Designing a minibinder against a DUF4422 domain-containing protein

The target is a DUF4422 domain-containing protein from the Klebsiella/Raoultella group, possibly just one domain of it.

Target sequence: MELIMKIYVVAHKKFNVPSEEIYIPVKVGQAQLSFEQGVSDDTGDNISHLNDTFCEMTALYWIWKNVNILPGEIVGMVHYRRYFKSEKGNFPISKNEINSILSNYDILLPKKRNYYITTVENHYKKAHYWKDMQAVKNILSETNAEYLPYFEKMLSSKKVCLFNMFITKEHLFNAYCDWVFPILIELEKRIDRRTYDKYQNRVIGFIAERLFNVWILKNNNLNVKYVPVYNSEGESFIEKGIGFIKRQYFSKQELS

Our starting binder has 64 residues in three helices: VSVDDLSPNAREVFELMRSVISVYKSAGLIDDDDKEELLDAFMKLLVDNGFDDETIEMIIDLLR

Predicted structure:
Amino acid sequence: MELIMKIYVVAHKKFNVPSEEIYIPVKVGQAQLSFEQGVSDDTGDNISHLNDTFCEMTALYWIWKNVNILPGEIVGMVHYRRYFKSEKGNFPISKNEINSILSNYDILLPKKRNYYITTVENHYKKAHYWKDMQAVKNILSETNAEYLPYFEKMLSSKKVCLFNMFITKEHLFNAYCDWVFPILIELEKRIDRRTYDKYQNRVIGFIAERLFNVWILKNNNLNVKYVPVYNSEGESFIEKGIGFIKRQYFSKQELS
Amino acid sequence: VSVDDLSPNAREVFELMRSVISVYKSAGLIDDDDKEELLDAFMKLLVDNGFDDETIEMIIDLLR
């Protein structure tokens, strides 16, 4: 009996689907898209109407509630433009590479973002609205108090996994979803987003990224493989911007 | 925090970084997520080139 591997690729627009059969597009945000072997987050038991705030988590919810993932099967979620990077080059990780990693590790996660001089807490306060993170802490204190030390550890860290993307086996996928979704659904009821712009309205997605770190910290027996993220669309602009700054300022400093 | 609080060298690099962000956003080449990634890459560049933490925080805050 062959074990199935499905890596769901969350998309709100057309993209070049990786050719390996493991990559399955998931249409979100009621996008006018069709994929030959893709699915949509707006069927079955779903929260597709919350995509403006939950972001990619509406796809994760759909997978959790609608896909029959058998014991030992590999499941993952990535994005139309963000993939776990192959060791062989700037392209998505292969089925064989995933199988090799998971023979020795429990879960693939993105390489952590390093904030260098600041904490996750301080970075969040400057980028978003802190009151929503305080609401998360209140929810945790009411129903998941054993997670509070790990929530504080996440906030005091200078490194964080982002993007709500991972590859793991059925039991860890379900354990995470069973834990996180009741928290996020309760948070959505408590937060006041009336003055938020389109970007800040994604607050549940932002918080889910941080809660994933809390869950990993609490489950400290997991053997985690951190893998660089390959960005098929935006990485070259960041590299070009850095190169421009280096040429215009830092080359000038070397000459003085 | 204002631009006037930056040293001349910090202000020069800030203005270059601000112009990169402005050009990319106006051309529709990056979204808000890309901007946050760019700011984090700028922070790394400043750290690697020996700017002190206070100066880096001021630059990044002004760019945000």

The target's site includes a helix bearing F237, I238, I242, F244, I245, Y249 and F250, a cluster of arginines (R81, R82, R113, R202), and a loop through Y116 and I117 leading toward H123 and K126. All structures here are modelled, and all binding outcomes are predicted from them, not measured. Each round alters the best design so far, called the template.

Q: True or false: the L29->F variant is predicted to bind less tightly than the template.

A: False; predicted binding is roughly equal. Leucine and phenylalanine both rest against the target's F237 from this binder loop, and the ring finds no new partner. We keep the template.

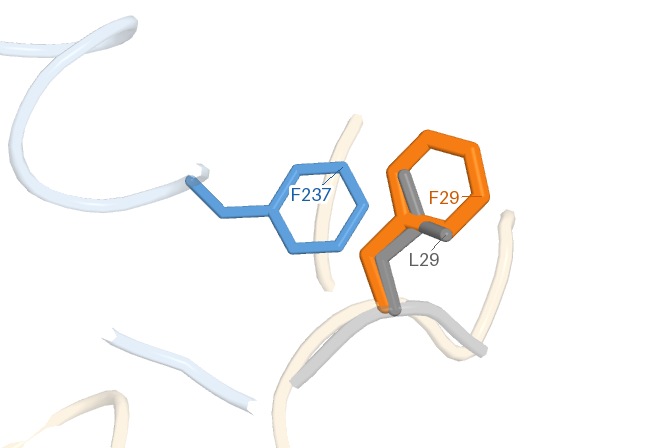
L29->F beside the target's F237, with the old side chain gray, the new one orange and target residues blue. The close-ups each come from a single predicted structure, whose polar contacts are dashed; the discussion ignores those that don't recur across predictions.

Q: If the binder carried D61->N, would its modelled binding get stronger?

A: No, it would stay about the same, so D61 remains. The amide in helix 3 still touches the target's K126 but gives up the salt bridge, suggesting that this charge pair contributes little.

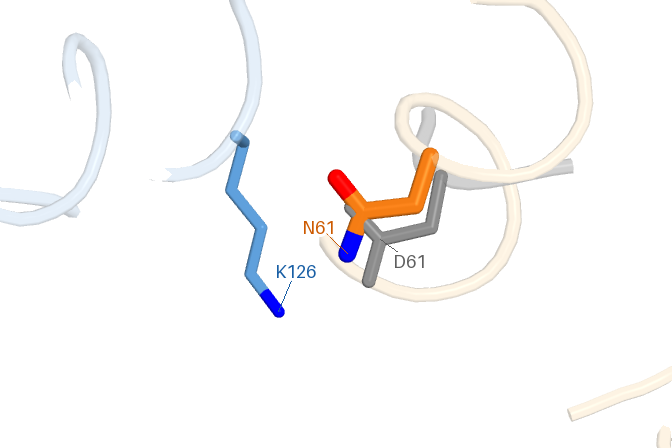
D61->N with the target's K126.

Q: Will the target be bound less tightly after Y24->W?

A: No, about as tightly in the model. In helix 1, tyrosine hydrogen-bonds to the target backbone at F237 and G241. Tryptophan loses those bonds but still covers both residues and reaches K240, while the binder's F42 meets the target's I245. Extra packing may offset the loss. Y24 stays.

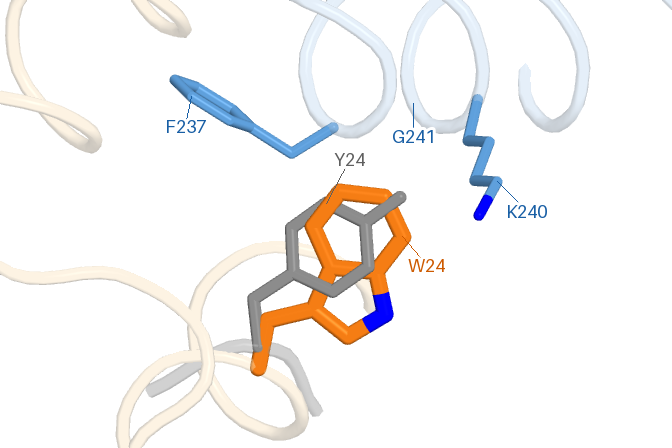
Y24->W with the target's F237, K240 and G241.

Q: Should L45->W be kept for affinity maturation?

A: It is optional; predicted binding seems unaffected, and we leave it out. In helix 2, tryptophan keeps leucine's hold on the target's I242 and I245 but trades K246 and F250 for Y249. Other binder residues also leave F250, while N9 and E12 reach the target's Q253 and K252. The bulk seems merely to redistribute contacts.

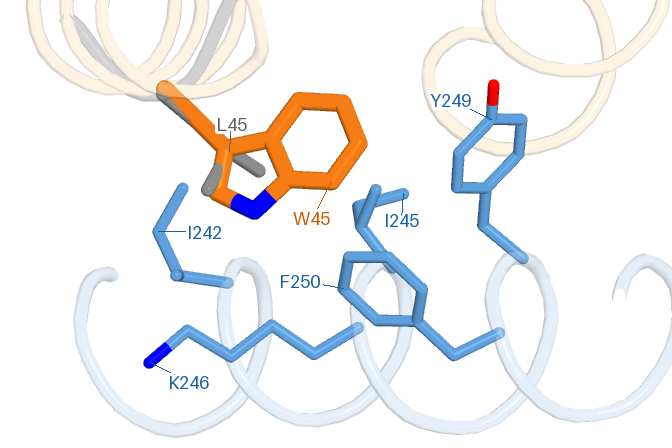
L45->W with the target's I242, I245, K246, Y249 and F250.

Q: Rank L29->W plus A41->V against the template: which is expected to bind more strongly?

A: The template is, so it stays. Tryptophan still meets the target's F237, and valine in helix 2 adds the target's I238 to alanine's contact with I242. The contacts don't explain the decline; crowding is possible, but we cannot tell which change is responsible.

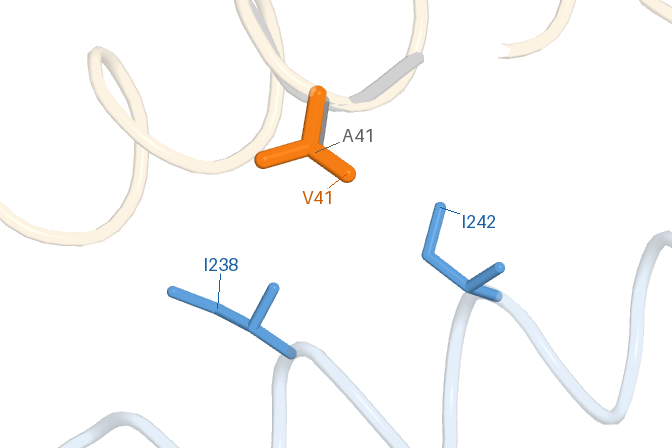
A41->V with the target's I238 and I242.

Q: True or false: D33->E loosens predicted binding.

A: False; it is roughly unchanged. The longer acid in helix 2 keeps the salt bridge to the target's R202 and adds R81 and R82, but also approaches the target's E209. Attraction and repulsion may cancel. We retain D33.

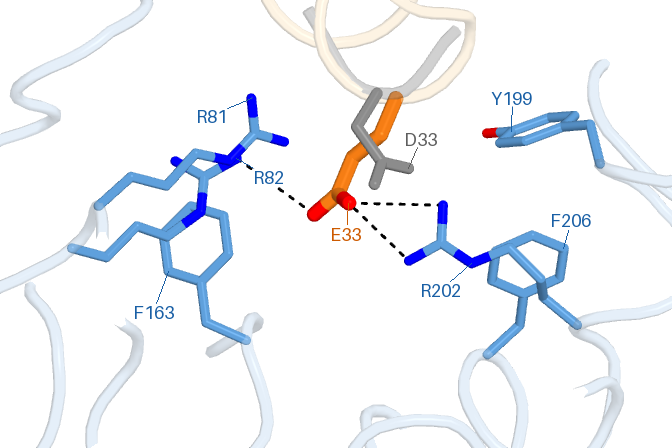
D33->E with the target's R81, R82, Y199 and R202.

Q: With D32->M and L38->N together in helix 2, would modelled binding strengthen?

A: No, it would weaken sharply, and we drop both. Methionine only grazes the target's Y199, where aspartate sat snugly. Asparagine puts a polar amide against the target's F237 and I238, replacing leucine's greasy contact with I238. Helix 1 contacts shift too, and the binder's Y24 loses its bonds to the target backbone. Burying an amide is plausibly costly, though neither change is tested alone.

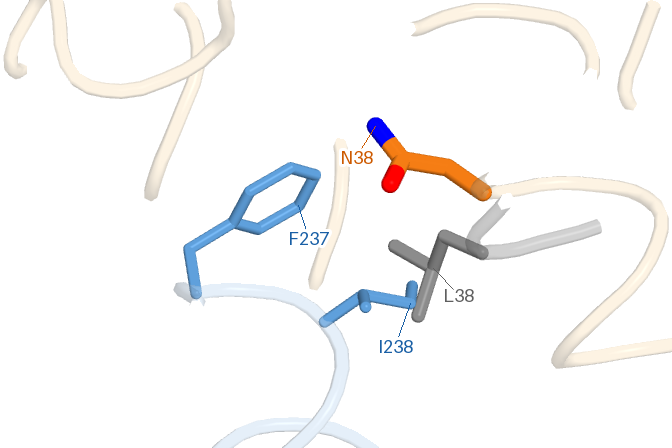
L38->N with the target's F237 and I238.

Q: Will the target be held less tightly after E37->R?

A: Yes, far less tightly, the prediction says. From helix 2, glutamate forms salt bridges with the target's R82 and R113. Arginine preserves the contact with the target's I238 but sets a positive charge beside those positive charges, so repulsion is the likely cause. E37 stays.

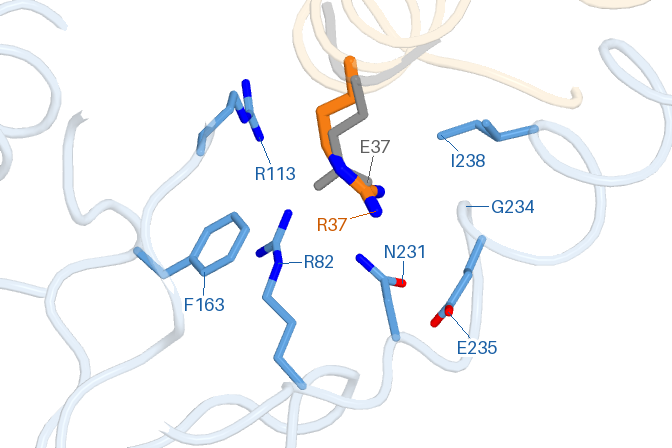
E37->R with the target's R82, R113 and I238.

Q: Does D53->E deserve a place in the binder?

A: It is optional; computed binding hardly moves. Either acid in helix 3 leans on the target's I117, and the extra methylene reaches nothing new. The template stands.

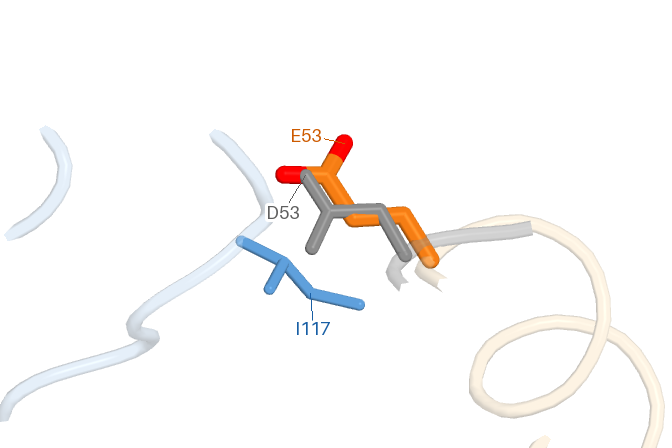
D53->E with the target's I117.

Q: Which ranks higher in predicted binding, D53->L or the template?

A: The template, which we keep. Leucine looks a natural partner for the target's I117 and does touch it, so the contacts leave this unexplained. Since both acids fare better, the position may benefit from a charged, water-friendly side chain.

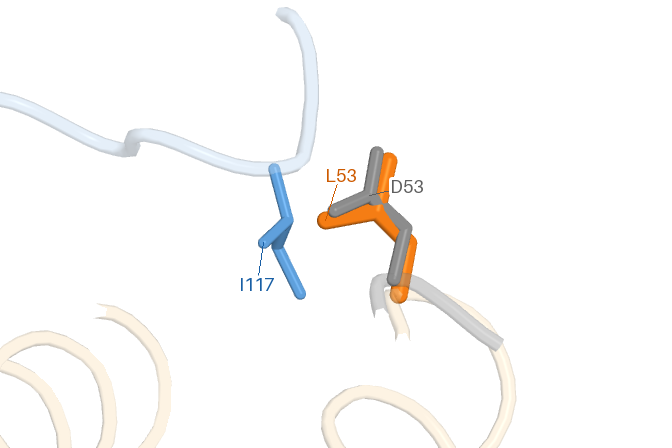
D53->L with the target's I117.

Q: True or false: E12->R with V13->I is predicted to bind less tightly than the template.

A: False; it is predicted to bind more tightly, and becomes the template. In helix 1, arginine lies against the target's Y249 as glutamate did. Isoleucine also keeps Y249 but exchanges the target's F250 for I245, and the binder's F51 leaves F250 too. Better hydrophobic filling or arginine's suitability for an aromatic neighbour could explain the gain; we cannot separate them.

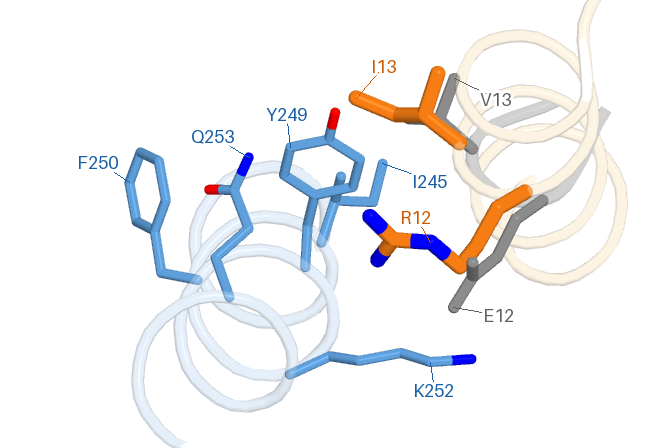
E12->R and V13->I with the target's I245, Y249 and F250.

Q: If the new template carried L29->F and D34->Q, would predicted binding get stronger?

A: No, it would weaken, so neither is adopted. Phenylalanine reaches the target's F237, which L29 does not steadily touch in this template. In helix 2, glutamine gives up aspartate's salt bridge to the target's R81 and its contact with F237, merely brushing R81 and E233. The binder's D40 also loses its hydrogen bond to the target's H123. Because L29->F alone was neutral earlier, suspicion falls on the lost acid.

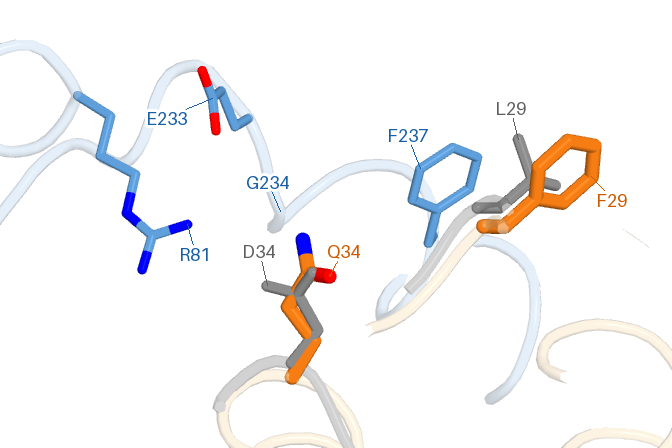
L29->F and D34->Q with the target's R81, E233 and F237.

Q: Will the target be bound less tightly after D40->N?

A: No, more tightly in the model, and this becomes the template. Asparagine in helix 2 still rests on the target's R113, but exchanges the salt bridge there and the hydrogen bond to H123 for a bond to the N114 backbone. The binder's E36 now bonds to H123, and its E37 and M43 gain the target's I238 and Y116, respectively, although its V20 leaves I245. A neutral amide can donate hydrogen bonds and is cheaper to bury than an acid, which may suit this loop.

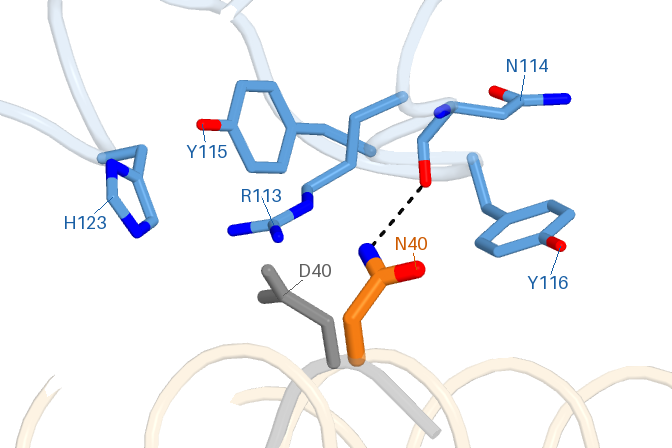
D40->N with the target's R113, N114 and H123.

Q: Should L29->F join this updated template?

A: It is optional; modelled binding again seems unaffected. Both side chains touch the target's F237, and the ring offers no evident advantage. Leucine remains.

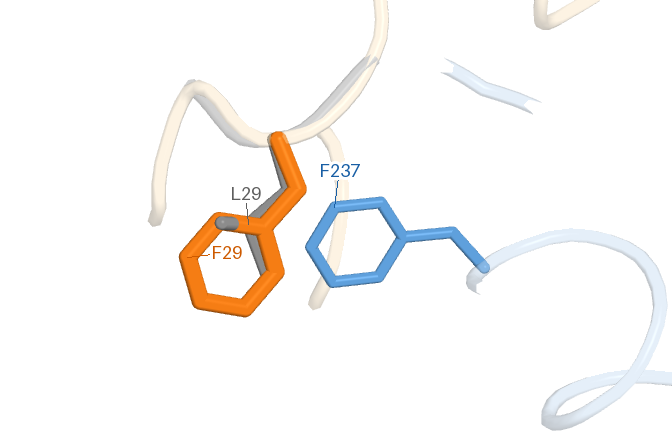
L29->F in the updated template, with the target's F237.

Q: Rank N40->R plus V47->L against the template: which should bind more strongly?

A: The template is predicted to be far stronger, and stays. Arginine keeps the bond to the target's N114 backbone and adds Y115, but brings like charge near R113. The binder's E37 switches its salt bridge from the target's R82 to R113 and leaves I238. Further along helix 2, leucine settles on the target's Y116, which valine only skimmed. Repulsion is a plausible culprit, though the pairing prevents a firm verdict.

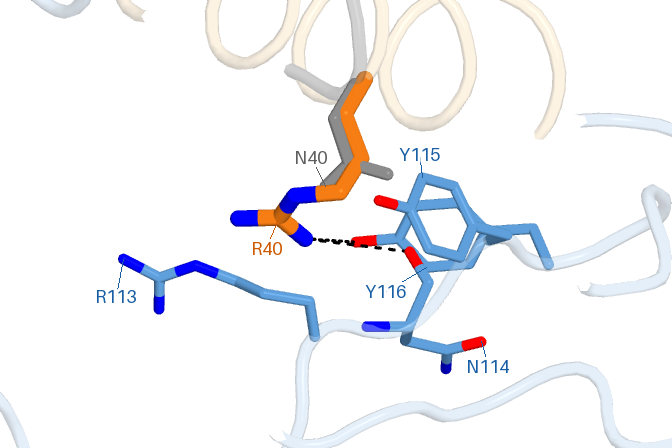
N40->R with the target's R113, N114, Y115 and Y116.

Q: True or false: E36->H lowers predicted affinity.

A: True, so E36 stays. Glutamate in helix 2 hydrogen-bonds to the target's H123, whereas histidine turns to bond with and lie against Y199. The binder's R64 also loses the target's A127. The link to H123, or an acid in these positive surroundings, may be worth more than the new contacts.

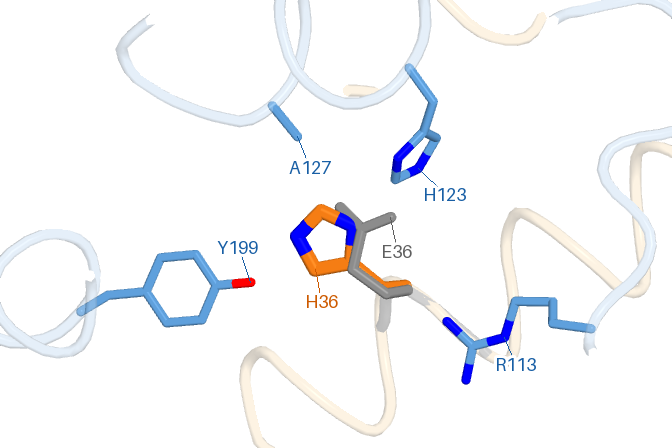
E36->H with the target's H123, A127 and Y199.

The best design overall carries E12->R, V13->I and D40->N. It is predicted to bind far better than the start, with a confidently modelled interface.

Final sequence: VSVDDLSPNARRIFELMRSVISVYKSAGLIDDDDKEELLNAFMKLLVDNGFDDETIEMIIDLLR

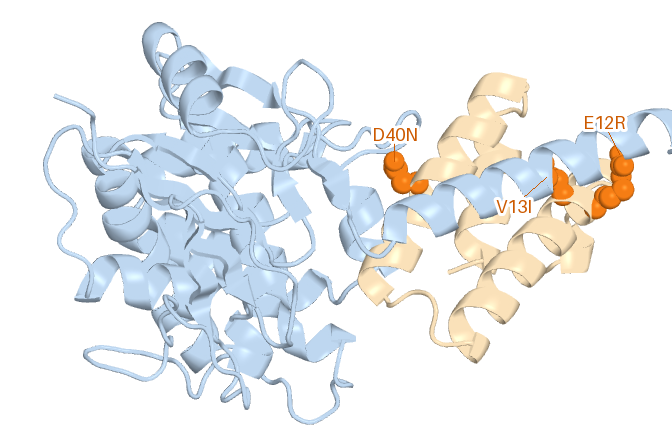
The final complex, with the target pale blue, the binder pale orange and side chains that differ from the start as orange spheres.

What does this target want? Along its hydrophobic helix, the predictions favor nonpolar binder residues: I13, L16, M17, V20, L38, A41, F42 and L45, with an aromatic at 24. Several of these go unvaried, so their case rests on contacts alone. R12 and I13 are favored as a pair beside the target's Y249, while extra bulk alone at 24, 29 or 45 brings no gain.

Facing the target's arginines, the predictions favor a binder acid at 37 and probably at 34, with either acid acceptable at 33. They also favor glutamate at 36 for the target's H123, neutral asparagine at 40 for its N114 backbone, and an acid over leucine at 53. The charge at 61 appears dispensable.

Above all, the predictions argue against positive charge at binder position 37. From paired changes, they also caution against arginine at 40, a polar residue at 38, and enlarging 29 and 41 together.